# Fitting a minibinder to a poxvirus glutaredoxin

A protein surface that mixes oily and charged groups poses an awkward chemical problem. Covering the oily parts is favorable, but any polar group buried along with them gives up its water and needs a new partner. This site on glutaredoxin 2 from Crocodylidpoxvirus is such a surface, with phenylalanines and leucines lying among serines, asparagines and lysines.

Target sequence: MVKLILVGKSYCAMCRFAHALLNQPAITDKYELLCVNSFSLFSKENCLDLIGADRAYGVLTNLNNDPRYKSGVMLFKEEGDGSVKLVDLTKQLTLAATYGTDSVSIPELVAAIDSA

Starting minibinder, 89 residues: GKKEIVVDIKEFEKLDKKELKKFFKDMKKQFEKHSPKLAKIYEYFFPDEDNVEELKLDFIDFARESKKKKGLEDSDKFTFDFDYDDLLN

Folding the sequences together gives this model.
Amino acid sequence: MVKLILVGKSYCAMCRFAHALLNQPAITDKYELLCVNSFSLFSKENCLDLIGADRAYGVLTNLNNDPRYKSGVMLFKEEGDGSVKLVDLTKQLTLAATYGTDSVSIPELVAAIDSA
Amino acid sequence: GKKEIVVDIKEFEKLDKKELKKFFKDMKKQFEKHSPKLAKIYEYFFPDEDNVEELKLDFIDFARESKKKKGLEDSDKFTFDFDYDDLLN
């Protein structure tokens, strides 16, 4: 099952929208969701324990190389070869924040995840 | 220099908004001193401290989760190591 890594905060509205979008049955049936508190990225032991060395390296490398930061929450996808890709949920998060989680098309959300 | 942050959670919970802003600013400075890469990543998730009260709650949750994993739920002290040299280099 393809793994998703959601990095965010518990007391952040955009993070709550992302979590609500990704915990729908249509998503959880296709993907395994790993949630990481953003502060955990700054604790080496916790980061390695939560997501393992390969994923931690992939997440940190993506964050270090990608200057685009929009919402305080980021989603990553682990590819079949173990590489980690940033998933751009900007459209879906904007729709969820503006019109509610129900306004986000599941097929479009899946396409955003798969096309990453 | 040390590559760890030590926090007295009982004292941290007493911090007001001004003191919280300083706490998170000082944390970013420690990351920058050790690794500019960590400071850049910090800015991505915490670009401005405009909602330090929510950051306070998130930091407390982070600390509790970390201590639970280590069996240290009853300790007022929380320490974490941010030495990523072997992962970022």

All structures and outcomes here are computed, and none has been confirmed by experiment. Each round edits the best design so far, called the incumbent, and is judged against it.

## Round 1: Leu55Phe

Q: What does an aromatic ring do in place of Leu55, on the binder's fourth helix?

A: It is expected to help, and Leu55Phe joins the incumbent. Both side chains rest against target Lys9, so the partner is unchanged. A flat ring may cover the lysine's hydrocarbon stem better than a branched leucine does. Elsewhere, binder Ile41 now reaches target Leu60.

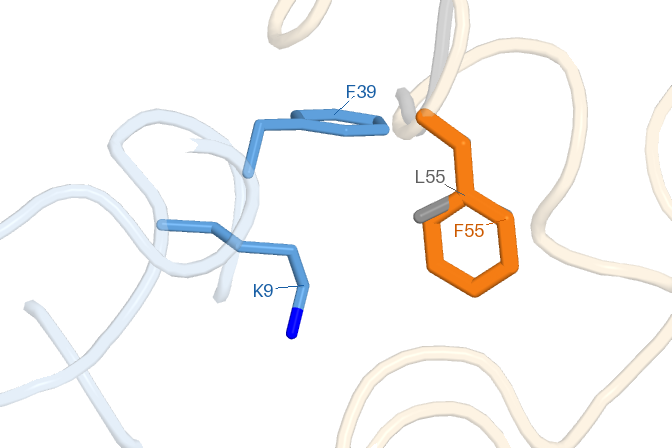
Leu55Phe beside target Lys9 and Phe39, with the old side chain in gray, the new one in orange and target residues in blue. The close-ups each come from a single predicted structure, whose polar contacts are dashed; the discussion ignores those that don't recur across predictions.

## Round 2: Phe80Ser

Q: What happens when Phe80, on the binder's second strand, becomes a small, polar serine?

A: Little change is expected, and the incumbent stays. The ring lies against target Phe39 and Phe42, whereas serine touches target Ser43 and hydrogen-bonds to it. The new polar contact may offset the lost nonpolar ones.

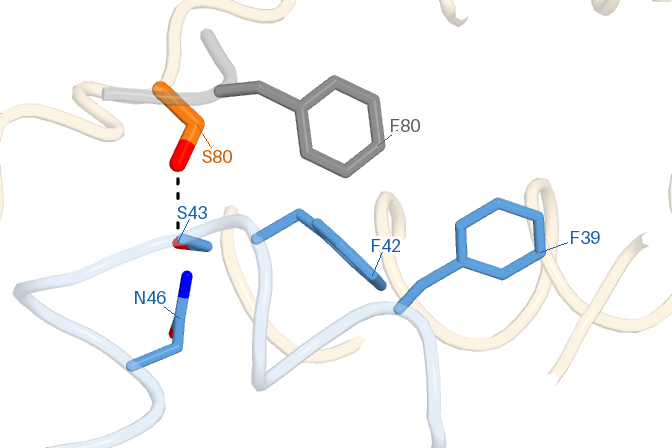
Phe80Ser with target Phe39, Phe42, Ser43 and Asn46.

## Round 3: Asp61Ser

Q: How does the binder's fourth helix respond to losing a negative charge through Asp61Ser?

A: The edit is predicted to be neutral and is not kept. Aspartate leans on target Tyr11 and forms a hydrogen bond with it, while serine only grazes it. That bond seems to be worth little, perhaps because water can replace it.

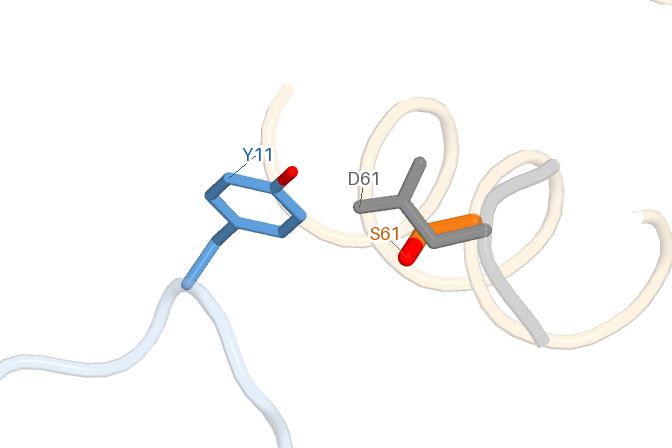
Asp61Ser next to target Tyr11.

## Round 4: Leu38Tyr and Tyr42Asn

Q: What if the binder's third helix gains a ring at position 38 and loses one at 42?

A: The pair is expected to hurt badly and is dropped. Binder Leu38 and Tyr42 both press on target Phe42. After the edits, Tyr38 sits against target Leu60 instead, and Asn42 finds no lasting partner. Uncovering the target's ring is a plausible cause, though the blame cannot be divided between the edits.

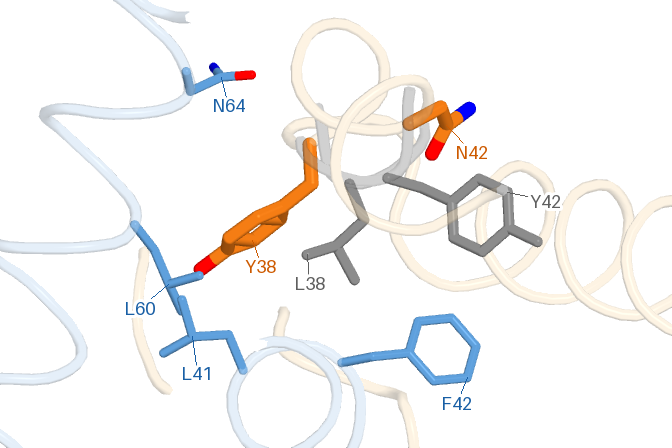
Leu38Tyr and Tyr42Asn with target Leu41, Phe42, Leu60 and Asn64.

## Round 5: Ile41Trp

Q: How does a much larger side chain fare at binder position 41, also on the third helix?

A: Tryptophan is expected to hurt, so isoleucine stays. It retains isoleucine's contacts with target Phe42, Leu60 and Leu63 and adds target Met74. These contacts do not explain the setback, although such a large, rigid ring may fit only with strain.

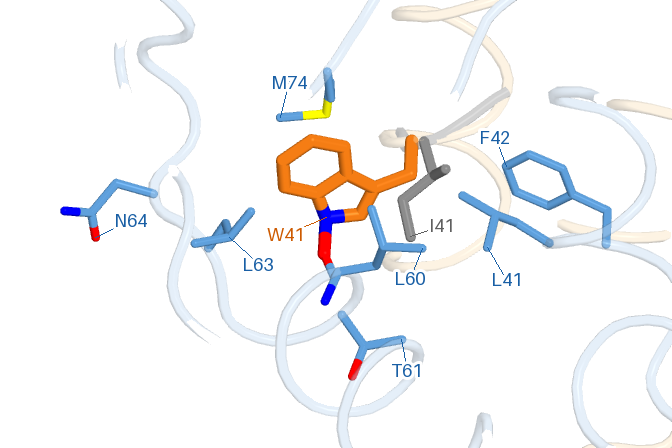
Ile41Trp among target residues including Phe42, Leu60, Leu63 and Met74.

## Round 6: Leu38Ala and Asp81Glu

Q: What follows from shortening binder Leu38 while lengthening Asp81 on the second strand?

A: Together they are expected to hurt a great deal, and neither is kept. Ala38 still meets target Phe42, but has much less surface to offer. Glu81 lacks the backbone-to-backbone hydrogen bond that Asp81 makes with target Lys44. Thinner packing, a loosened strand or both could be responsible.

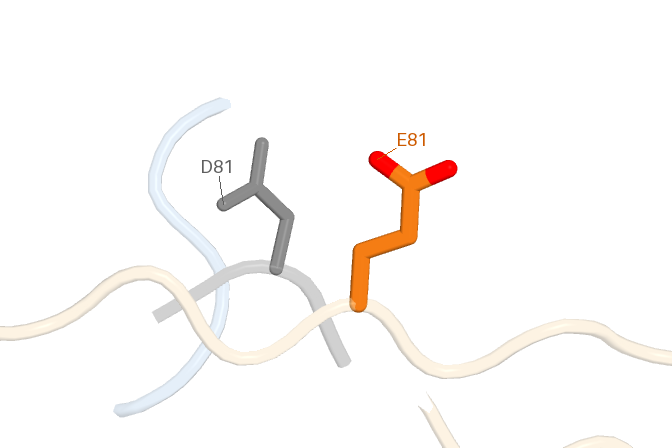
Asp81Glu, with no target residue near enough to be drawn.

## Round 7: Tyr44Trp and Phe55Leu

Q: What comes of enlarging Tyr44 on the binder's third helix and returning position 55 to leucine?

A: This combination is expected to hurt, and the incumbent holds. Tyr44 touches target Pro67, while tryptophan also spreads over target Leu63, Asp66, Tyr69 and Met74. Leu55 remains against target Lys9. Undoing the gain of round 1 may account for the loss, which leaves tryptophan's own effect uncertain.

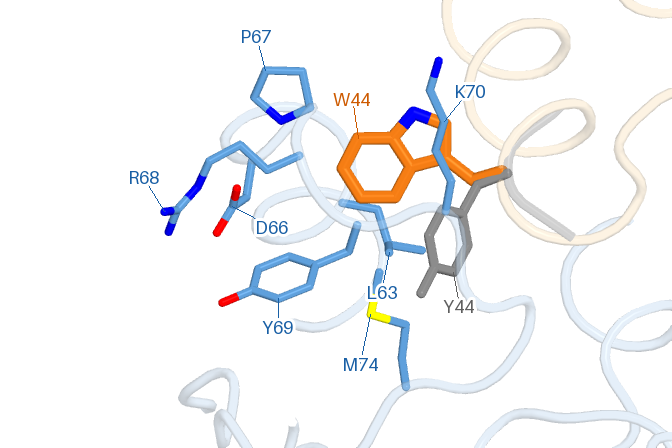
Tyr44Trp with target residues including Leu63, Asp66, Pro67, Tyr69 and Met74.

## Round 8: Asp83Glu

Q: What does one extra methylene do at Asp83, in the loop after the binder's second strand?

A: It is expected to hurt and is set aside. Both residues carry the same charge, and both hydrogen-bond through their backbone to target Lys44. The contacts offer no clear reason for the difference.

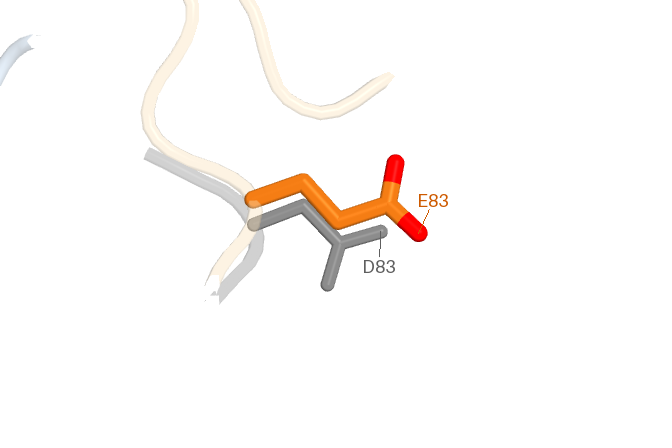
Asp83Glu, with no target residue within drawing range.

## Round 9: Phe46Trp and Phe62Thr

Q: What if binder Phe46, in the loop after the third helix, grows while Phe62 on the fourth helix shrinks?

A: The edits are expected to hurt, so both phenylalanines remain. Trp46 stays on target Phe39 and Phe42 but leaves Lys9 and Ser38. Thr62 gains a hydrogen bond to target Asn37 but no longer reaches target Ser40 or Asn46. Each position covers less of the site, and either could explain the result.

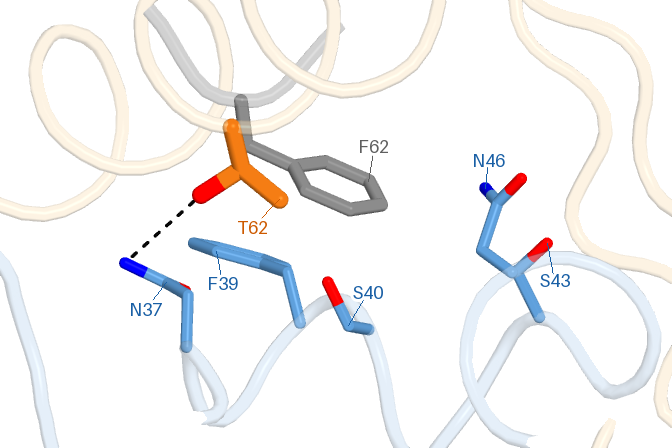
Phe62Thr with target Asn37, Phe39, Ser40, Ser43 and Asn46.

## Round 10: Leu38Gln

Q: How does a polar amide fare at binder position 38, with nothing else changed?

A: Glutamine is expected to hurt severely and is rejected. Leucine sits against target Phe42, whereas glutamine merely brushes it, along with target Leu41 and Asn64. This lone edit shows that the position matters in its own right. An amide probably pays to shed its water here and gets little back from the aromatic ring.

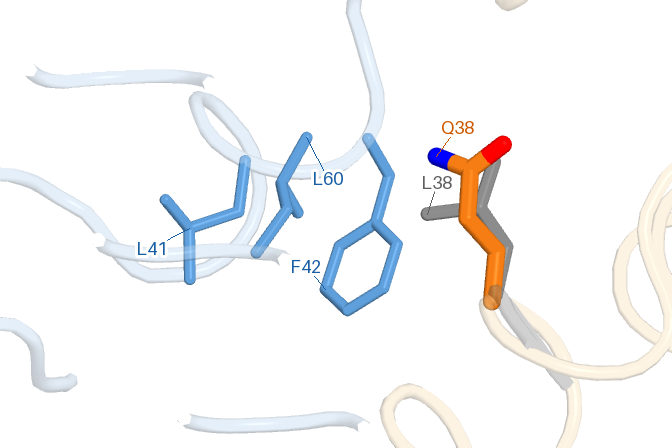
Leu38Gln near target Leu41, Phe42 and Leu60.

## Round 11: Phe45Tyr and Phe82Ile

Q: What happens when Phe45 on the binder's third helix gains a hydroxyl and its loop residue Phe82 becomes isoleucine?

A: The incumbent stays, because the pair is expected to hurt. Tyr45 keeps a backbone hydrogen bond to target Lys9 but loses touch with target Val7, Leu41 and Leu63. Position 82 hardly meets the target in either form. A hydroxyl ill suited to an oily recess is the likelier explanation, though the edits are not tested separately.

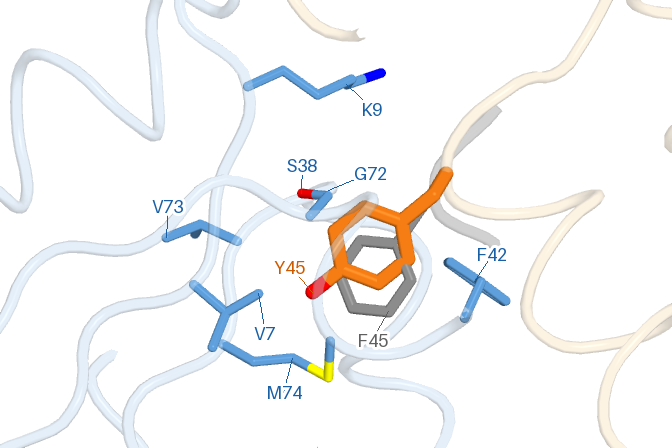
Phe45Tyr with target residues including Val7, Lys9, Ser38, Gly72 and Met74.

## Round 12: Phe59Leu

Q: What does leucine do in place of the ring at binder position 59, on the fourth helix?

A: Leucine is expected to help, and the edit is carried forward. Old and new side chains both contact target Phe39, and nearby binder Phe62 now touches target Ser43. The smaller residue may let the helix settle more comfortably, but the contacts give only a hint of this.

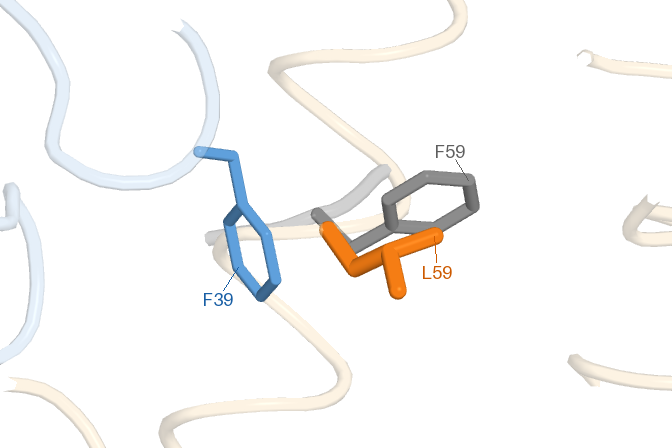
Phe59Leu beside target Phe39.

## Round 13: Leu38Met

Q: How does binder position 38 respond to flexible, unbranched methionine?

A: It is expected to make no real difference, so leucine stays. Methionine preserves the contact with target Phe42. Since it is close to glutamine in size, the contrast with round 10 suggests that this position depends on nonpolar character more than on leucine's exact shape.

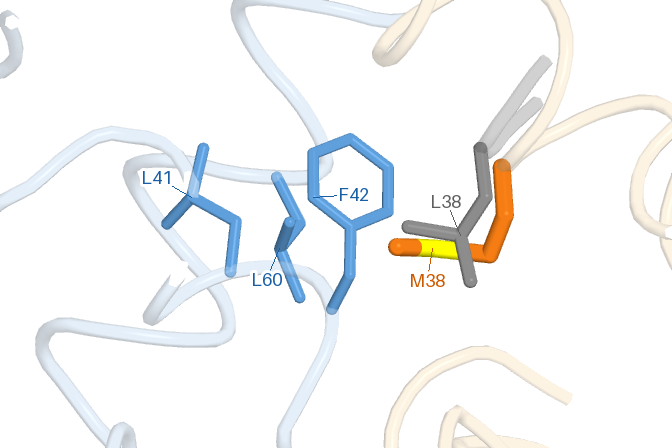
Leu38Met with target Leu41, Phe42 and Leu60.

## Round 14: Tyr42Glu and Phe45Glu

Q: What if two rings on the binder's third helix, Tyr42 and Phe45, both become glutamate?

A: This is expected to hurt greatly, and both edits are discarded. Glu42 lets go of target Phe42. Glu45 forms a salt bridge with target Lys9 and a hydrogen bond with Ser38, but abandons the target's Val7, Leu41 and Met74. The new polar bonds apparently cannot repay the lost packing and the cost of placing charges on an oily surface.

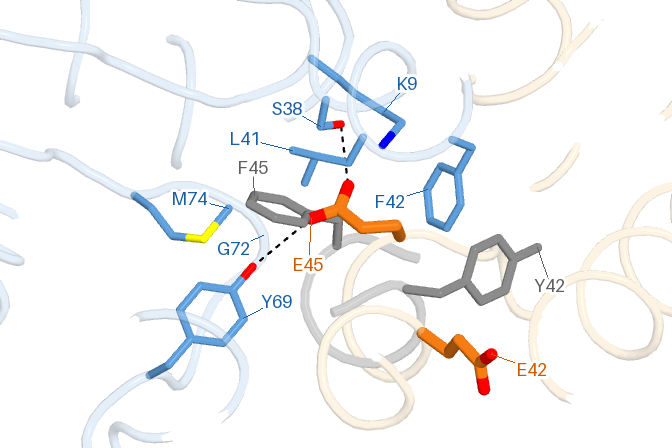
Phe45Glu and Tyr42Glu with target residues including Lys9, Ser38, Leu41, Phe42 and Met74.

## Round 15: Tyr44Lys and Phe46Tyr

Q: What comes of placing lysine at binder position 44 and adding a hydroxyl to the loop ring at 46?

A: The pair is expected to help, and both enter the incumbent. Tyr44, which by now touches target Met74, gives way to a lysine that lies along target Leu63 and Tyr69 and hydrogen-bonds to the backbone of target Asp66. Tyr46 keeps the old ring's contacts and adds hydrogen bonds to target Ser38 and the backbone of target Phe39.

Each edit combines packing with hydrogen bonding, which may outweigh binder Asp58 losing its hold on target Tyr11. Neither can be credited alone.

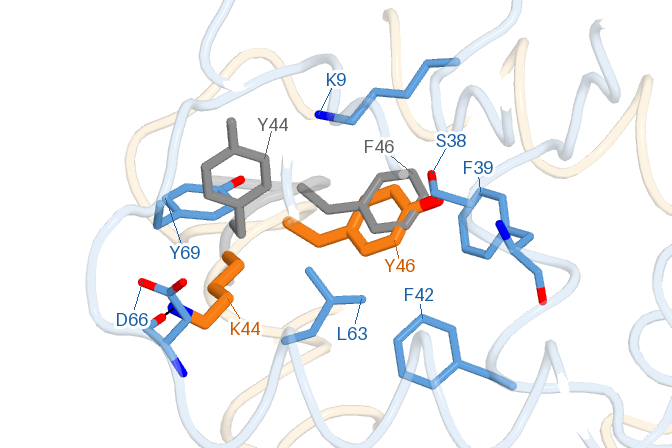
Tyr44Lys and Phe46Tyr with target residues including Ser38, Phe39, Leu63, Asp66 and Tyr69.

## Round 16: Phe24Tyr

Q: What does an added hydroxyl do at Phe24, on the binder's second helix?

A: The prediction is essentially unchanged, and phenylalanine is retained. Tyrosine loses steady contact with target Phe39. Binder Phe55 picks up contact with that same ring, which may compensate.

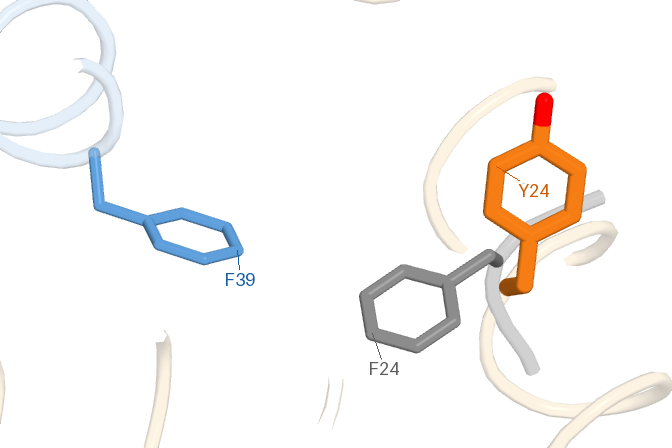
Phe24Tyr near target Phe39.

## Round 17: Lys69Arg

Q: How does one positive residue compare with another at position 69, on the binder's fourth helix?

A: Arginine is expected neither to help nor to hurt, and is not adopted. Lysine only skims target Leu50, while arginine rests on it and hydrogen-bonds to target Asn46. Pinning down a long, mobile side chain may cost about as much as those contacts return.

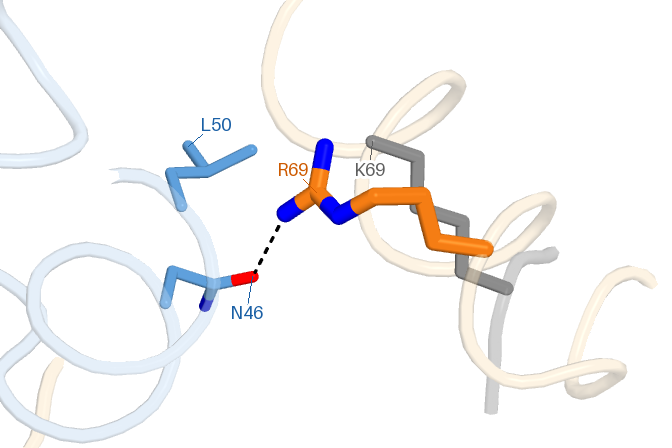
Lys69Arg with target Asn46 and Leu50.

## Round 18: Met27Leu and Tyr42Ile

Q: What happens with branched side chains at binder positions 27 and 42, on the second and third helices?

A: They are expected to hurt substantially, leaving the incumbent in place. Leu27 loses methionine's faint contact with target Phe39, and Ile42 still touches target Phe42. Elsewhere, binder Tyr46 and Asp81 lose hydrogen bonds to the target backbone. Isoleucine may be a poor substitute for a ring, or either edit may shift the binder's helices.

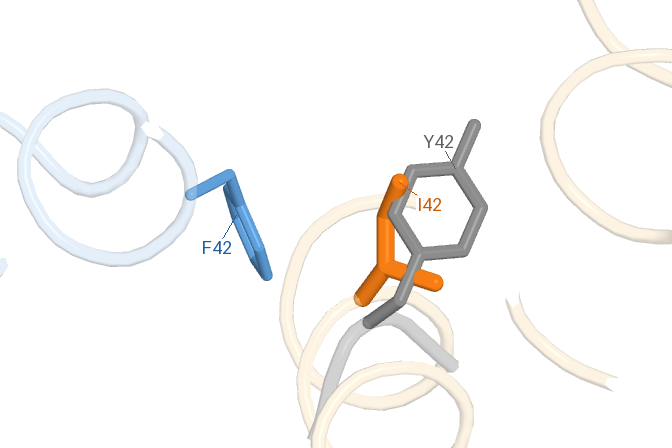
Tyr42Ile beside target Phe42.

## Round 19: Tyr46Asp and Leu57Ile

Q: What if binder Tyr46 becomes a short acid while Leu57, on the fourth helix, becomes its isomer?

A: The pair is expected to hurt heavily and is not kept. In the incumbent, Tyr46 lies against target Lys9, Ser38, Phe39 and Phe42, and Leu57 against target Tyr11. The variant cannot be placed reliably on the target, so its contacts are unknown. Trading a well-packed ring for a charge is the more drastic change, but its role remains an inference.

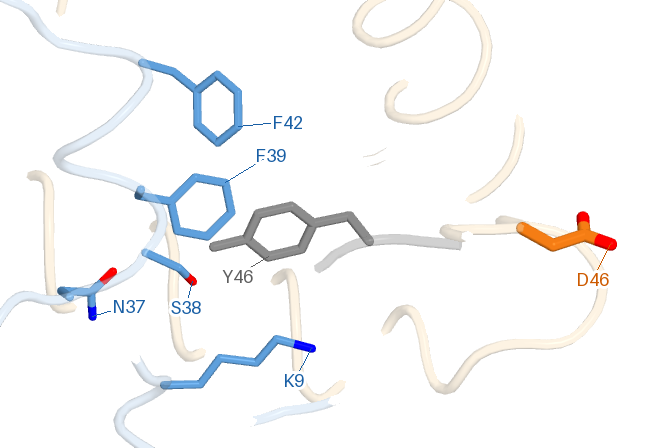
Tyr46Asp laid onto the earlier design's pose, with target Lys9, Asn37, Ser38, Phe39 and Phe42.

## The final design

The best design is the incumbent from round 15, carrying Tyr44Lys, Phe46Tyr, Leu55Phe and Phe59Leu. It is predicted to be far better than the starting design, and its interface is modelled with confidence.

Final sequence: GKKEIVVDIKEFEKLDKKELKKFFKDMKKQFEKHSPKLAKIYEKFYPDEDNVEEFKLDLIDFARESKKKKGLEDSDKFTFDFDYDDLLN

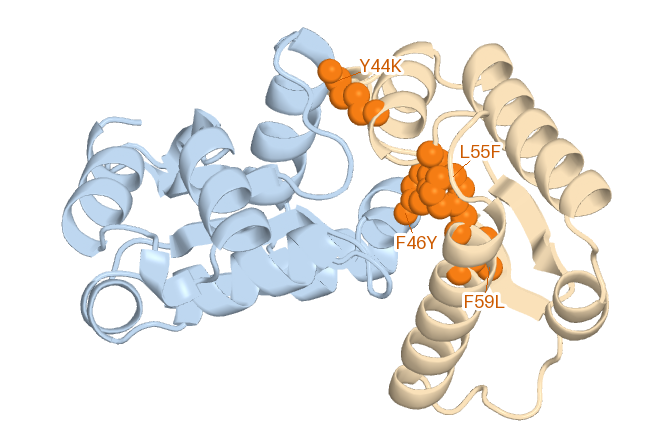
The final complex, with the target in pale blue, the binder in pale orange and side chains that differ from the start as orange spheres.

## What this target wants from a binder

The predictions favor close nonpolar cover over target Phe39 and Phe42 and the neighboring patch formed by target Val7, Leu41, Leu63 and Met74. The binder's third helix supplies much of it. Position 38 does best with leucine or methionine, and 41 prefers isoleucine to tryptophan. Binder Tyr42 and Phe45 appear worth keeping, although they are only ever changed in paired edits.

On the binder's fourth helix, the predictions favor phenylalanine at 55, against target Lys9, and leucine at 59, against target Phe39. Opposite swaps help at these two positions, so size has to be judged locally. Binder Lys44 and Tyr46 are favored as a pair, both lying along the surface while hydrogen-bonding to the target backbone. Binder Asp81 and Asp83, whose backbones hold target Lys44, are best left alone, with the clearer evidence at 83. Binder positions 24, 61, 69 and 80 each tolerate the one substitution tried.

The predictions argue against a polar residue at binder position 38 and, on the evidence of paired edits, against acids replacing the rings at 42, 45 and 46. They also discourage adding bulk or polar bonds for their own sake, especially at the expense of packing on the target's oily center.